The starting design is a 94-residue minibinder with four helices, set against a Rieske domain-containing protein from Gammaproteobacteria. Every structure and binding effect described here is computed, and none is measured.

Target sequence: MSDKLISTELPVQKNPNESSLEDGWHKVATSDAIKNGEALQVDNFATQLVVWRGEDGKVRALDLYCKHMGAALSCGEVDGNGIRCPFHAWKWNEEGNCDDIPYAKKIPTKAVTRSWQVKEESNDIMVMLQKA

Starting design: SETKFVRDLKKITRELVKEMKIEGKDPIEAAKKYREEFKELLKKVDKKDPKNLAILKRQRDFLKEWKEEFKKDEPEIAKIIEEEEKDVEEILAQ

Predicted structure:
Amino acid sequence: MSDKLISTELPVQKNPNESSLEDGWHKVATSDAIKNGEALQVDNFATQLVVWRGEDGKVRALDLYCKHMGAALSCGEVDGNGIRCPFHAWKWNEEGNCDDIPYAKKIPTKAVTRSWQVKEESNDIMVMLQKA
Amino acid sequence: SETKFVRDLKKITRELVKEMKIEGKDPIEAAKKYREEFKELLKKVDKKDPKNLAILKRQRDFLKEWKEEFKKDEPEIAKIIEEEEKDVEEILAQ
């Protein structure tokens, strides 16, 4: 049985510094792959991403796995210009900060995830890779 | 591909958002209701699916960590999170 084909291990956020991709802008999707209010999982980058289009029409990108509970954020829901985790509905903004927890008044200071620079050019969604 | 557990979790999460944004429910009451619904989902989770098992282990670890982050400023929330952690631990121990 090949380890490549079958895994029982929990998926983890890949370390982008270990990627063979070079620094710079990388196409991750076509613009029409993500309508307003939709989120897409991206696996063709240095790490797994969630990419979503907010109600303002802009695309945004974060690390795929939610810092709250480790769920894939692509399984959550776009809310305004942010994205909500499917567990407890914590809302993450484009800077990678949690800015709403439905049942709490104070946001824990460590509720931060990695955000990625994104641009849309000529029907392409591009994400900037800058390794440390 | 998301599992039934994840699909069901998304449903109760939508209700939490509706209750908070539209109905103006008390935050502690909403958190308690969410925890009870989460506990019901845990009773039905297919632990033989390795995706579900991995999610549960990750949930346990995160609930333990986040409980500590809420203790000082939101102790009632921290207690509900602790109850969720125990619910997950019980399912994992079966």

The binder lies mostly against loops. Its first helix runs along the target's Pro86 and Phe87, while its second and fourth meet the target's His88 and Tyr103. The third lays aromatic side chains across the target's His68, Trp90 and Pro108, and the loop after it reaches the target's Lys105 and Lys106. Each round makes substitutions in the binder, working from the best design so far.

What does L63F/E74D do to the starting design? The pair is predicted to be harmless but no better, and is not kept. Binder residue 63 shifts from the target's Met69 to His88, while Asp74 preserves the glutamate's hydrogen bonds to the target backbone at Lys105 and Lys106. Little is given up, which may explain the even result.

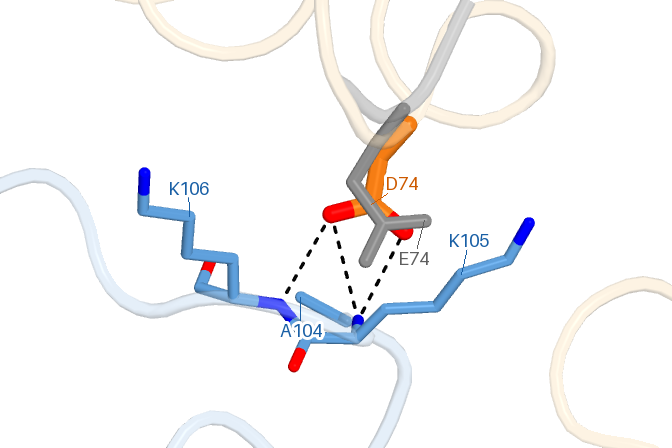
E74D beside Ala104, Lys105 and Lys106, with the old side chain gray, the new one orange and these target residues blue. Only one of the repeated predictions is pictured each time, with dashes for its possible hydrogen bonds; some don't hold up in repeat predictions, and the text doesn't count them.

How about F62D/I77K? Predicted affinity falls sharply, and the binder can no longer be placed reliably. Its Phe62 had covered the target's His68, Met69 and Gly70, and its Ile77 had leaned on the target's Tyr103. Burying charges at such sites is probably costly, though either substitution could be responsible.

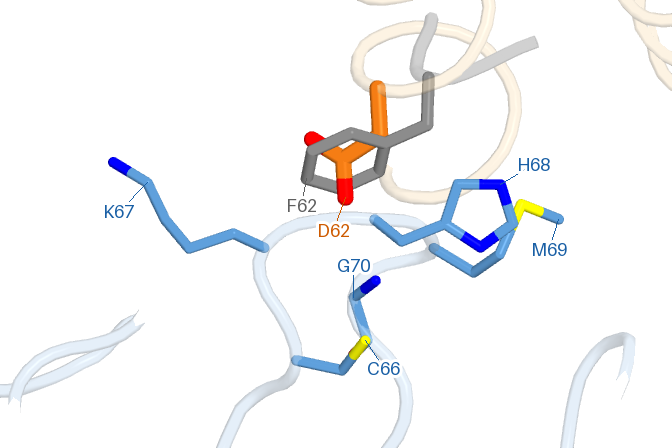
F62D near the target's His68, Met69 and Gly70.

Does T13I make a difference? It is expected to hurt. Isoleucine branches like threonine but has no hydroxyl, and the hydrogen bond to the backbone of target Pro86 disappears. The binder's Tyr34 also loses its bond to the backbone of target His88. Added nonpolar contact apparently does not repay these losses.

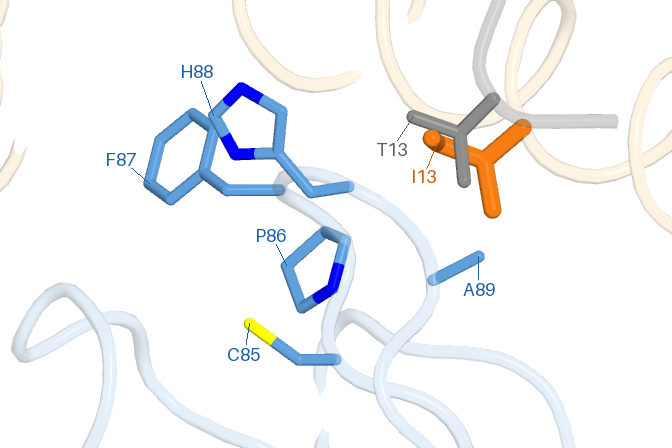
T13I beside the target's Pro86, His88 and Ala89.

What follows from R58T? It is predicted to be tolerated, with no gain, so the starting design stands. The binder's arginine lay against the target's Leu10 and bonded to its backbone at Pro11 and Gly70, whereas threonine only grazes that area. The contacts do not explain why this costs so little.

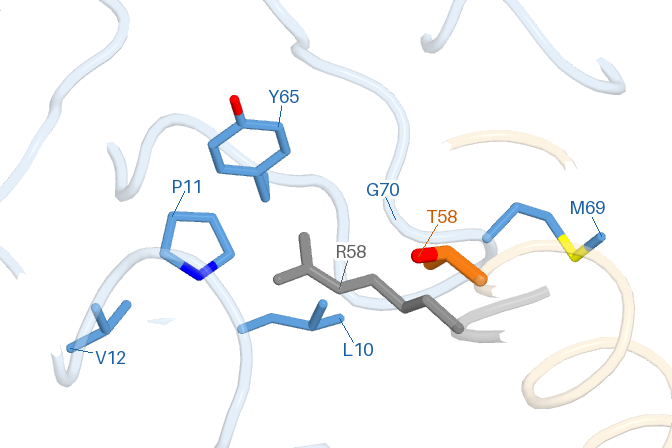
R58T with the target's Leu10, Pro11 and Gly70.

Where does W66Y/D73E/E74D take the design? It is predicted to weaken binding. The binder's Tyr66 still meets the target's His68 and Trp90, but lacks tryptophan's reach to Pro108, Lys110 and Ala111. The binder's loop also loosens, giving up its backbone hydrogen bonds with the target and the salt bridge to target Lys106. Either loss could matter.

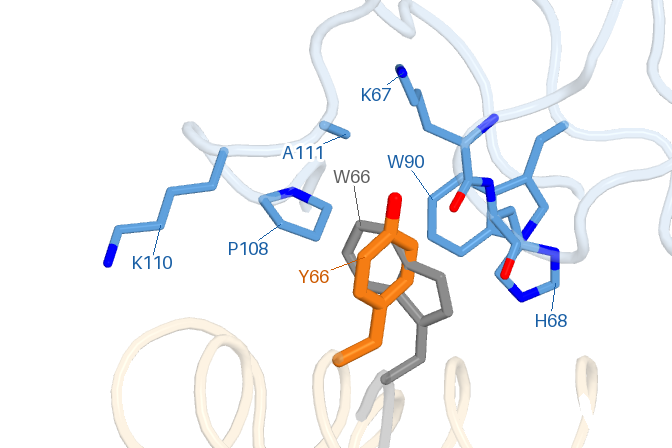
W66Y among the target's Lys67, His68, Trp90 and Pro108.

And L63F/W66Y/E84L? This combination is predicted to be harmful. The binder's Tyr66 bonds to the target backbone at Lys110 instead of Lys67 and His68. Its Leu84 cannot make the glutamate's hydrogen bond to target His88, and the arrival of its Phe63 against that histidine seems insufficient compensation.

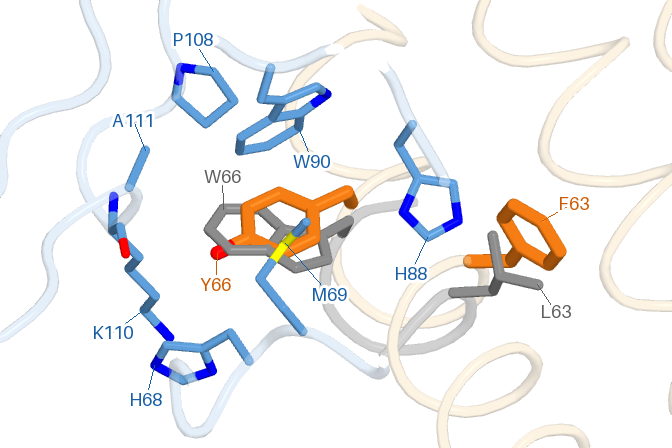
W66Y and L63F with the target's His68, Met69, His88 and Trp90.

What should we expect of L9S/Q59D/E74Q? Predicted affinity rises, making this the best design so far. The binder's Ser9 bonds to the backbone of target Pro86, although its Thr13 stops doing so. Its Asp59 trades contact with target Met69 for a hydrogen bond to His88, and its Gln74 retains the bonds to the target backbone. The new polar contacts plausibly help, but no substitution is tested alone. All three carry forward.

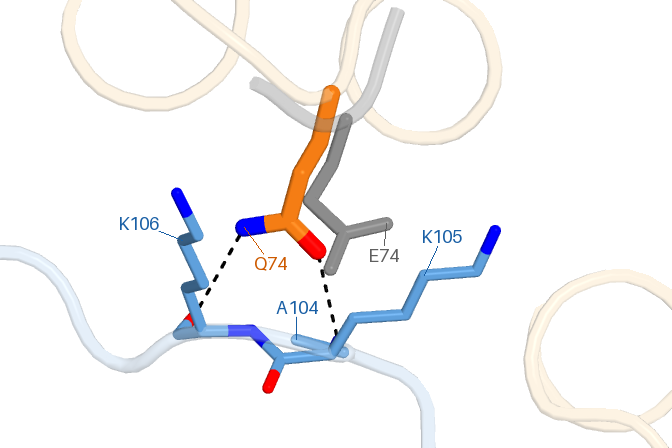
E74Q beside the target's Ala104, Lys105 and Lys106.

On this background, how does I55L/F62L/Q74D fare? It is expected to hurt. Binder residue 55 leaves the target's Ala71 and Phe87 for Leu10 and Pro11. The binder's Phe62 had nestled among the target's His68, Met69, His88 and Trp90, but leucine reaches only Met69. Since the binder's Asp74 keeps its hydrogen bonds, lost aromatic contact is the likelier cause.

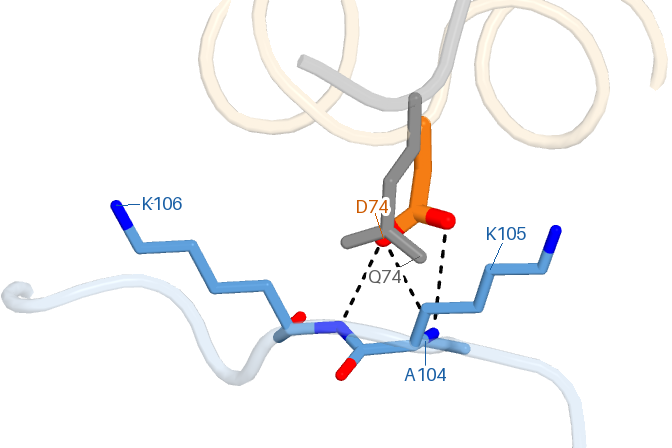
Q74D with the target's Ala104, Lys105 and Lys106.

What happens with P27V alone? It is predicted to be severely damaging, leaving no trustworthy model of the complex. The binder's Pro27, in the second helix, had rested against target Tyr103. Valine is also nonpolar, so the shape of the proline ring or its restraint on the backbone may be what counts.

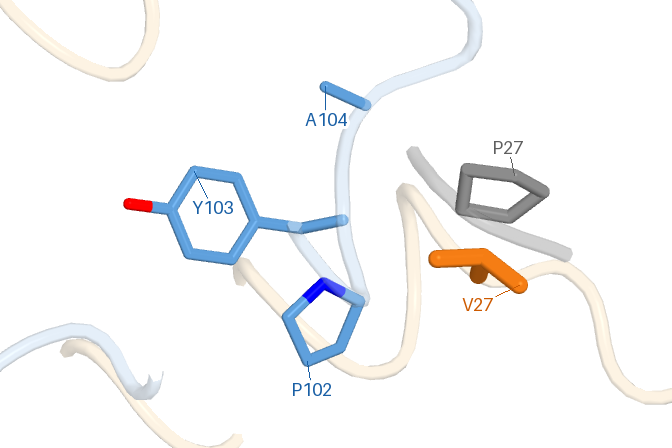
P27V laid onto the earlier design's pose, near the target's Pro102, Tyr103 and Ala104.

How does the design respond to A31D/F70Y? Predicted affinity falls steeply, and the bound arrangement becomes uncertain. A charge replaces the binder's small Ala31 beside target Tyr103, and a hydroxyl is added where its Phe70 met the target's Trp90, Ala104 and Pro108. Either polar group could be hard to accommodate.

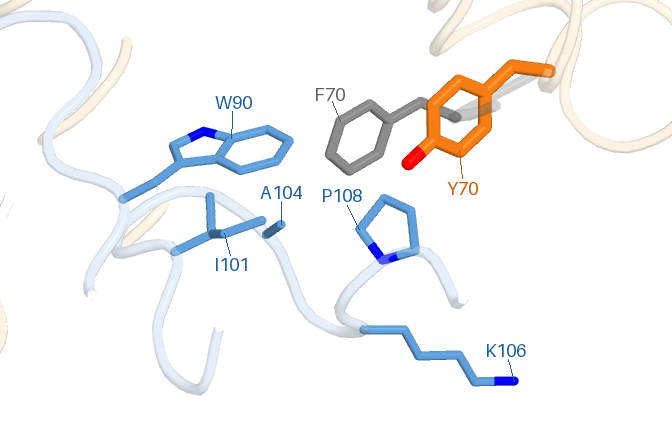
F70Y laid onto the earlier design's pose, near the target's Trp90, Ala104 and Pro108.

What about I81Y? It is predicted to strengthen binding, and joins the best design so far. The binder's Ile81 had no consistent contact with the target. Tyrosine extends from the fourth helix to lie against target Tyr103 and hydrogen bonds to both it and Trp90. A ring tipped with a hydroxyl seems well matched to these aromatic partners, which each carry a polar group.

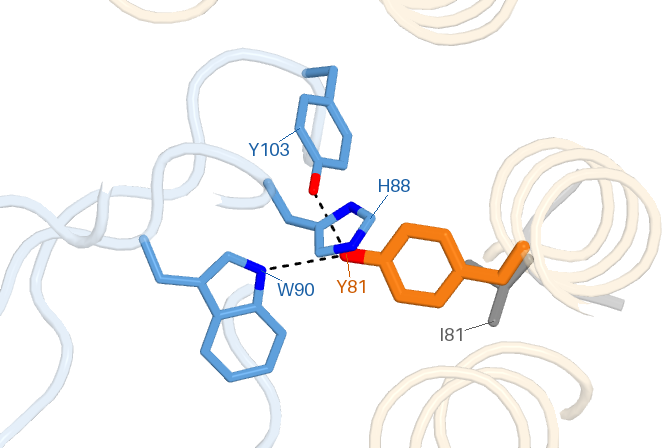
I81Y with the target's His88, Trp90 and Tyr103.

Which way does M20I/D59N go? It is expected to help, and both substitutions are kept. The binder's Ile20 touches target Tyr103 as well as Pro102. Its Asn59 holds the bond to target His88, meets Phe87 and adds a bond to the Gly70 backbone. Unlike a charged aspartate, an amide can donate hydrogen bonds, which may contribute, though the credit cannot be divided.

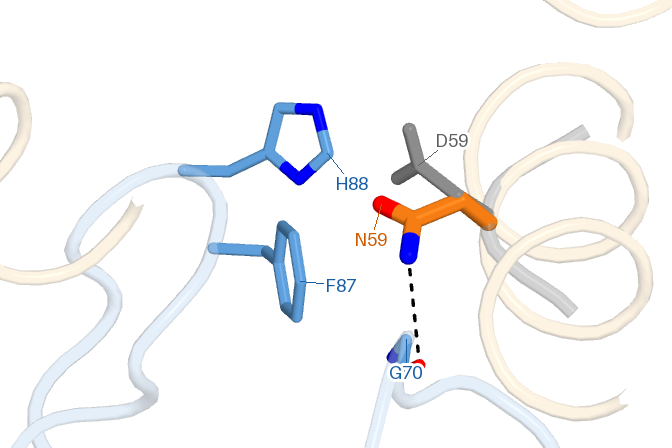
D59N among the target's Gly70, Phe87 and His88.

What is the effect of K10Y/R14F/W66Y? It is predicted to weaken binding. The binder's Tyr10 bonds to target Glu77 instead of the Cys75 backbone, while its Phe14 cannot keep arginine's salt bridge to that glutamate. Its Tyr66 loses target Ala111 and the bond to the His68 backbone. Each variant with W66Y has fared worse, but always with other substitutions present.

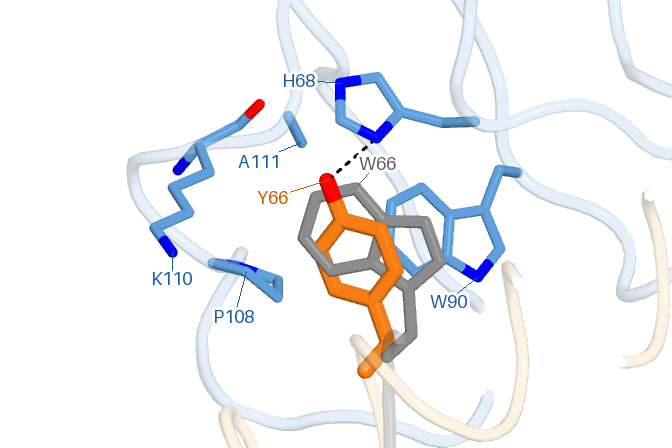
W66Y beside the target's His68, Trp90, Lys110 and Ala111.

How much does I77A matter? Predicted affinity falls a long way. The binder's Ile77 sat against the target's Tyr103 and Ala104, and alanine scarcely reaches the latter. The binder's Ile20 and Pro27 also lose hold of target Tyr103, suggesting that the bulk of Ile77 supports a whole nonpolar cluster around that ring.

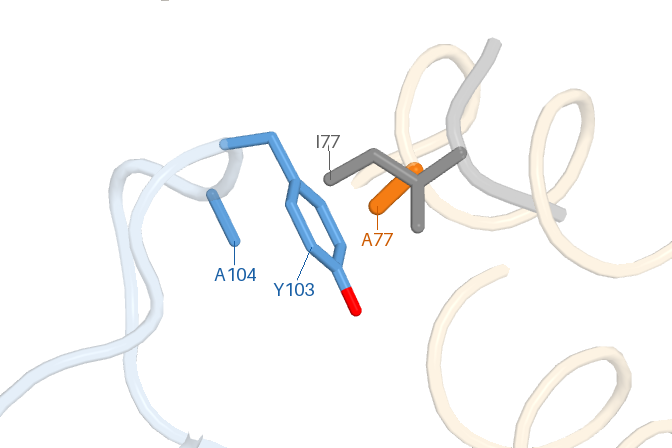
I77A next to the target's Tyr103 and Ala104.

What comes of E65M/F70A? The pair is predicted to be very harmful. The binder's Met65 gives up a hydrogen bond to target His68 and a salt bridge to Lys110. Its Ala70 falls short of the target's Trp90 and Pro108, probably leaving a hollow. Polar and nonpolar contacts vanish together, so their shares are unknown.

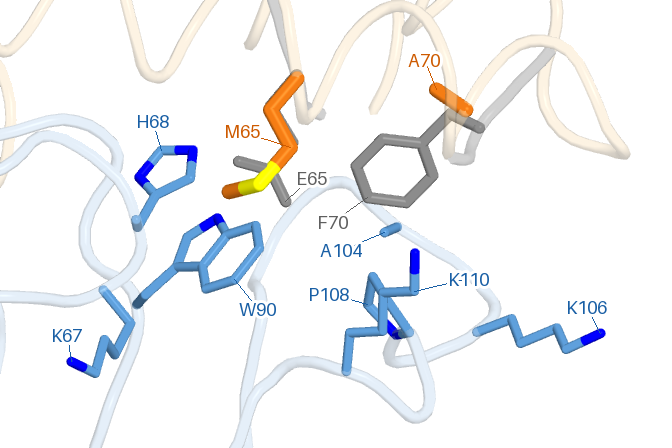
F70A and E65M with the target's His68, Trp90, Pro108 and Lys110.

How would F5L/K10Y/K21V compare? It is expected to hurt. The binder's Leu5 loses the contact that phenylalanine made with target Phe87, and its Val21 cannot form the salt bridge to target Asp100. Its Tyr10 again bonds to target Glu77, while its Ser9 and Thr13 release the backbone of target Pro86. The first helix appears less well seated.

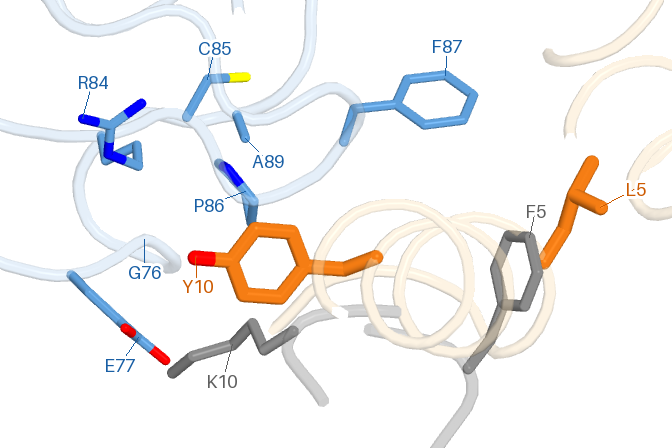
K10Y and F5L near the target's Glu77, Pro86 and Phe87.

Does E84D change the picture? Predicted affinity holds about level, and the glutamate stays. The shorter aspartate loses the hydrogen bond to target His88, while the binder's Phe38 gains contact with that histidine. The bond may be worth little, or the new contact may offset it.

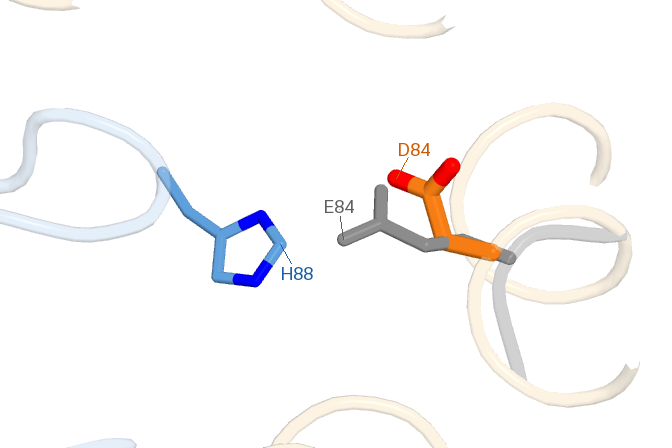
E84D beside the target's His88.

What do we make of F38L/N59R/Y81F? It is predicted to be damaging, and is not kept. The binder's Leu38 no longer reaches target Phe87. Its Arg59 lacks the hydrogen bonds to the target's Gly70 and His88, and its Phe81 lacks those to the target's Trp90 and Tyr103. Both still touch the target, which hints that contact alone does not replace well-placed polar groups.

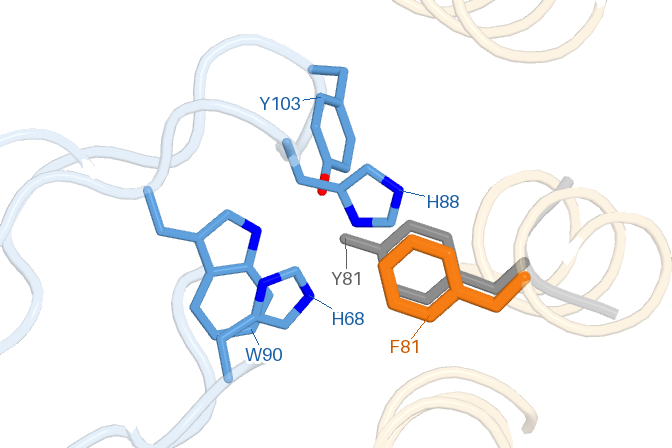
Y81F among the target's His68, His88, Trp90 and Tyr103.

The best design overall carries L9S/M20I/Q59N/E74Q/I81Y relative to the start. It is predicted to bind far better, and its interface is modelled with confidence.

Final design: SETKFVRDSKKITRELVKEIKIEGKDPIEAAKKYREEFKELLKKVDKKDPKNLAILKRNRDFLKEWKEEFKKDQPEIAKIYEEEEKDVEEILAQ

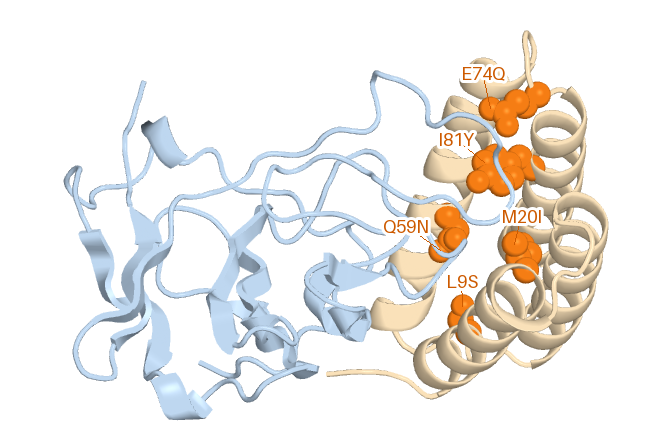
The whole final complex, with the target pale blue, the binder pale orange and the side chains that differ from the start as orange spheres.

So what does this target want from a binder? The predictions favor a nonpolar cradle for its Tyr103, built from the binder's Ile20, Pro27, Ala31 and Ile77, with Tyr81 adding hydrogen bonds. The evidence is cleanest for binder positions 27, 77 and 81, each changed alone. Grouped substitutions also point to large aromatics, the binder's Phe62, Trp66 and Phe70, over the target's His68, Trp90 and Pro108.

Around these patches, the favored design offers neutral polar side chains to the target's loop backbone: binder Ser9 and Thr13 to target Pro86, binder Asn59 to target Gly70, and binder Gln74 to target Lys105 and Lys106. Binder positions 58 and 84 appear more forgiving. The predictions argue against putting charge into the nonpolar patches, shrinking the side chains that fill them, replacing the binder's Pro27, or trading the first helix's hydrogen bonds and salt bridges for nonpolar bulk.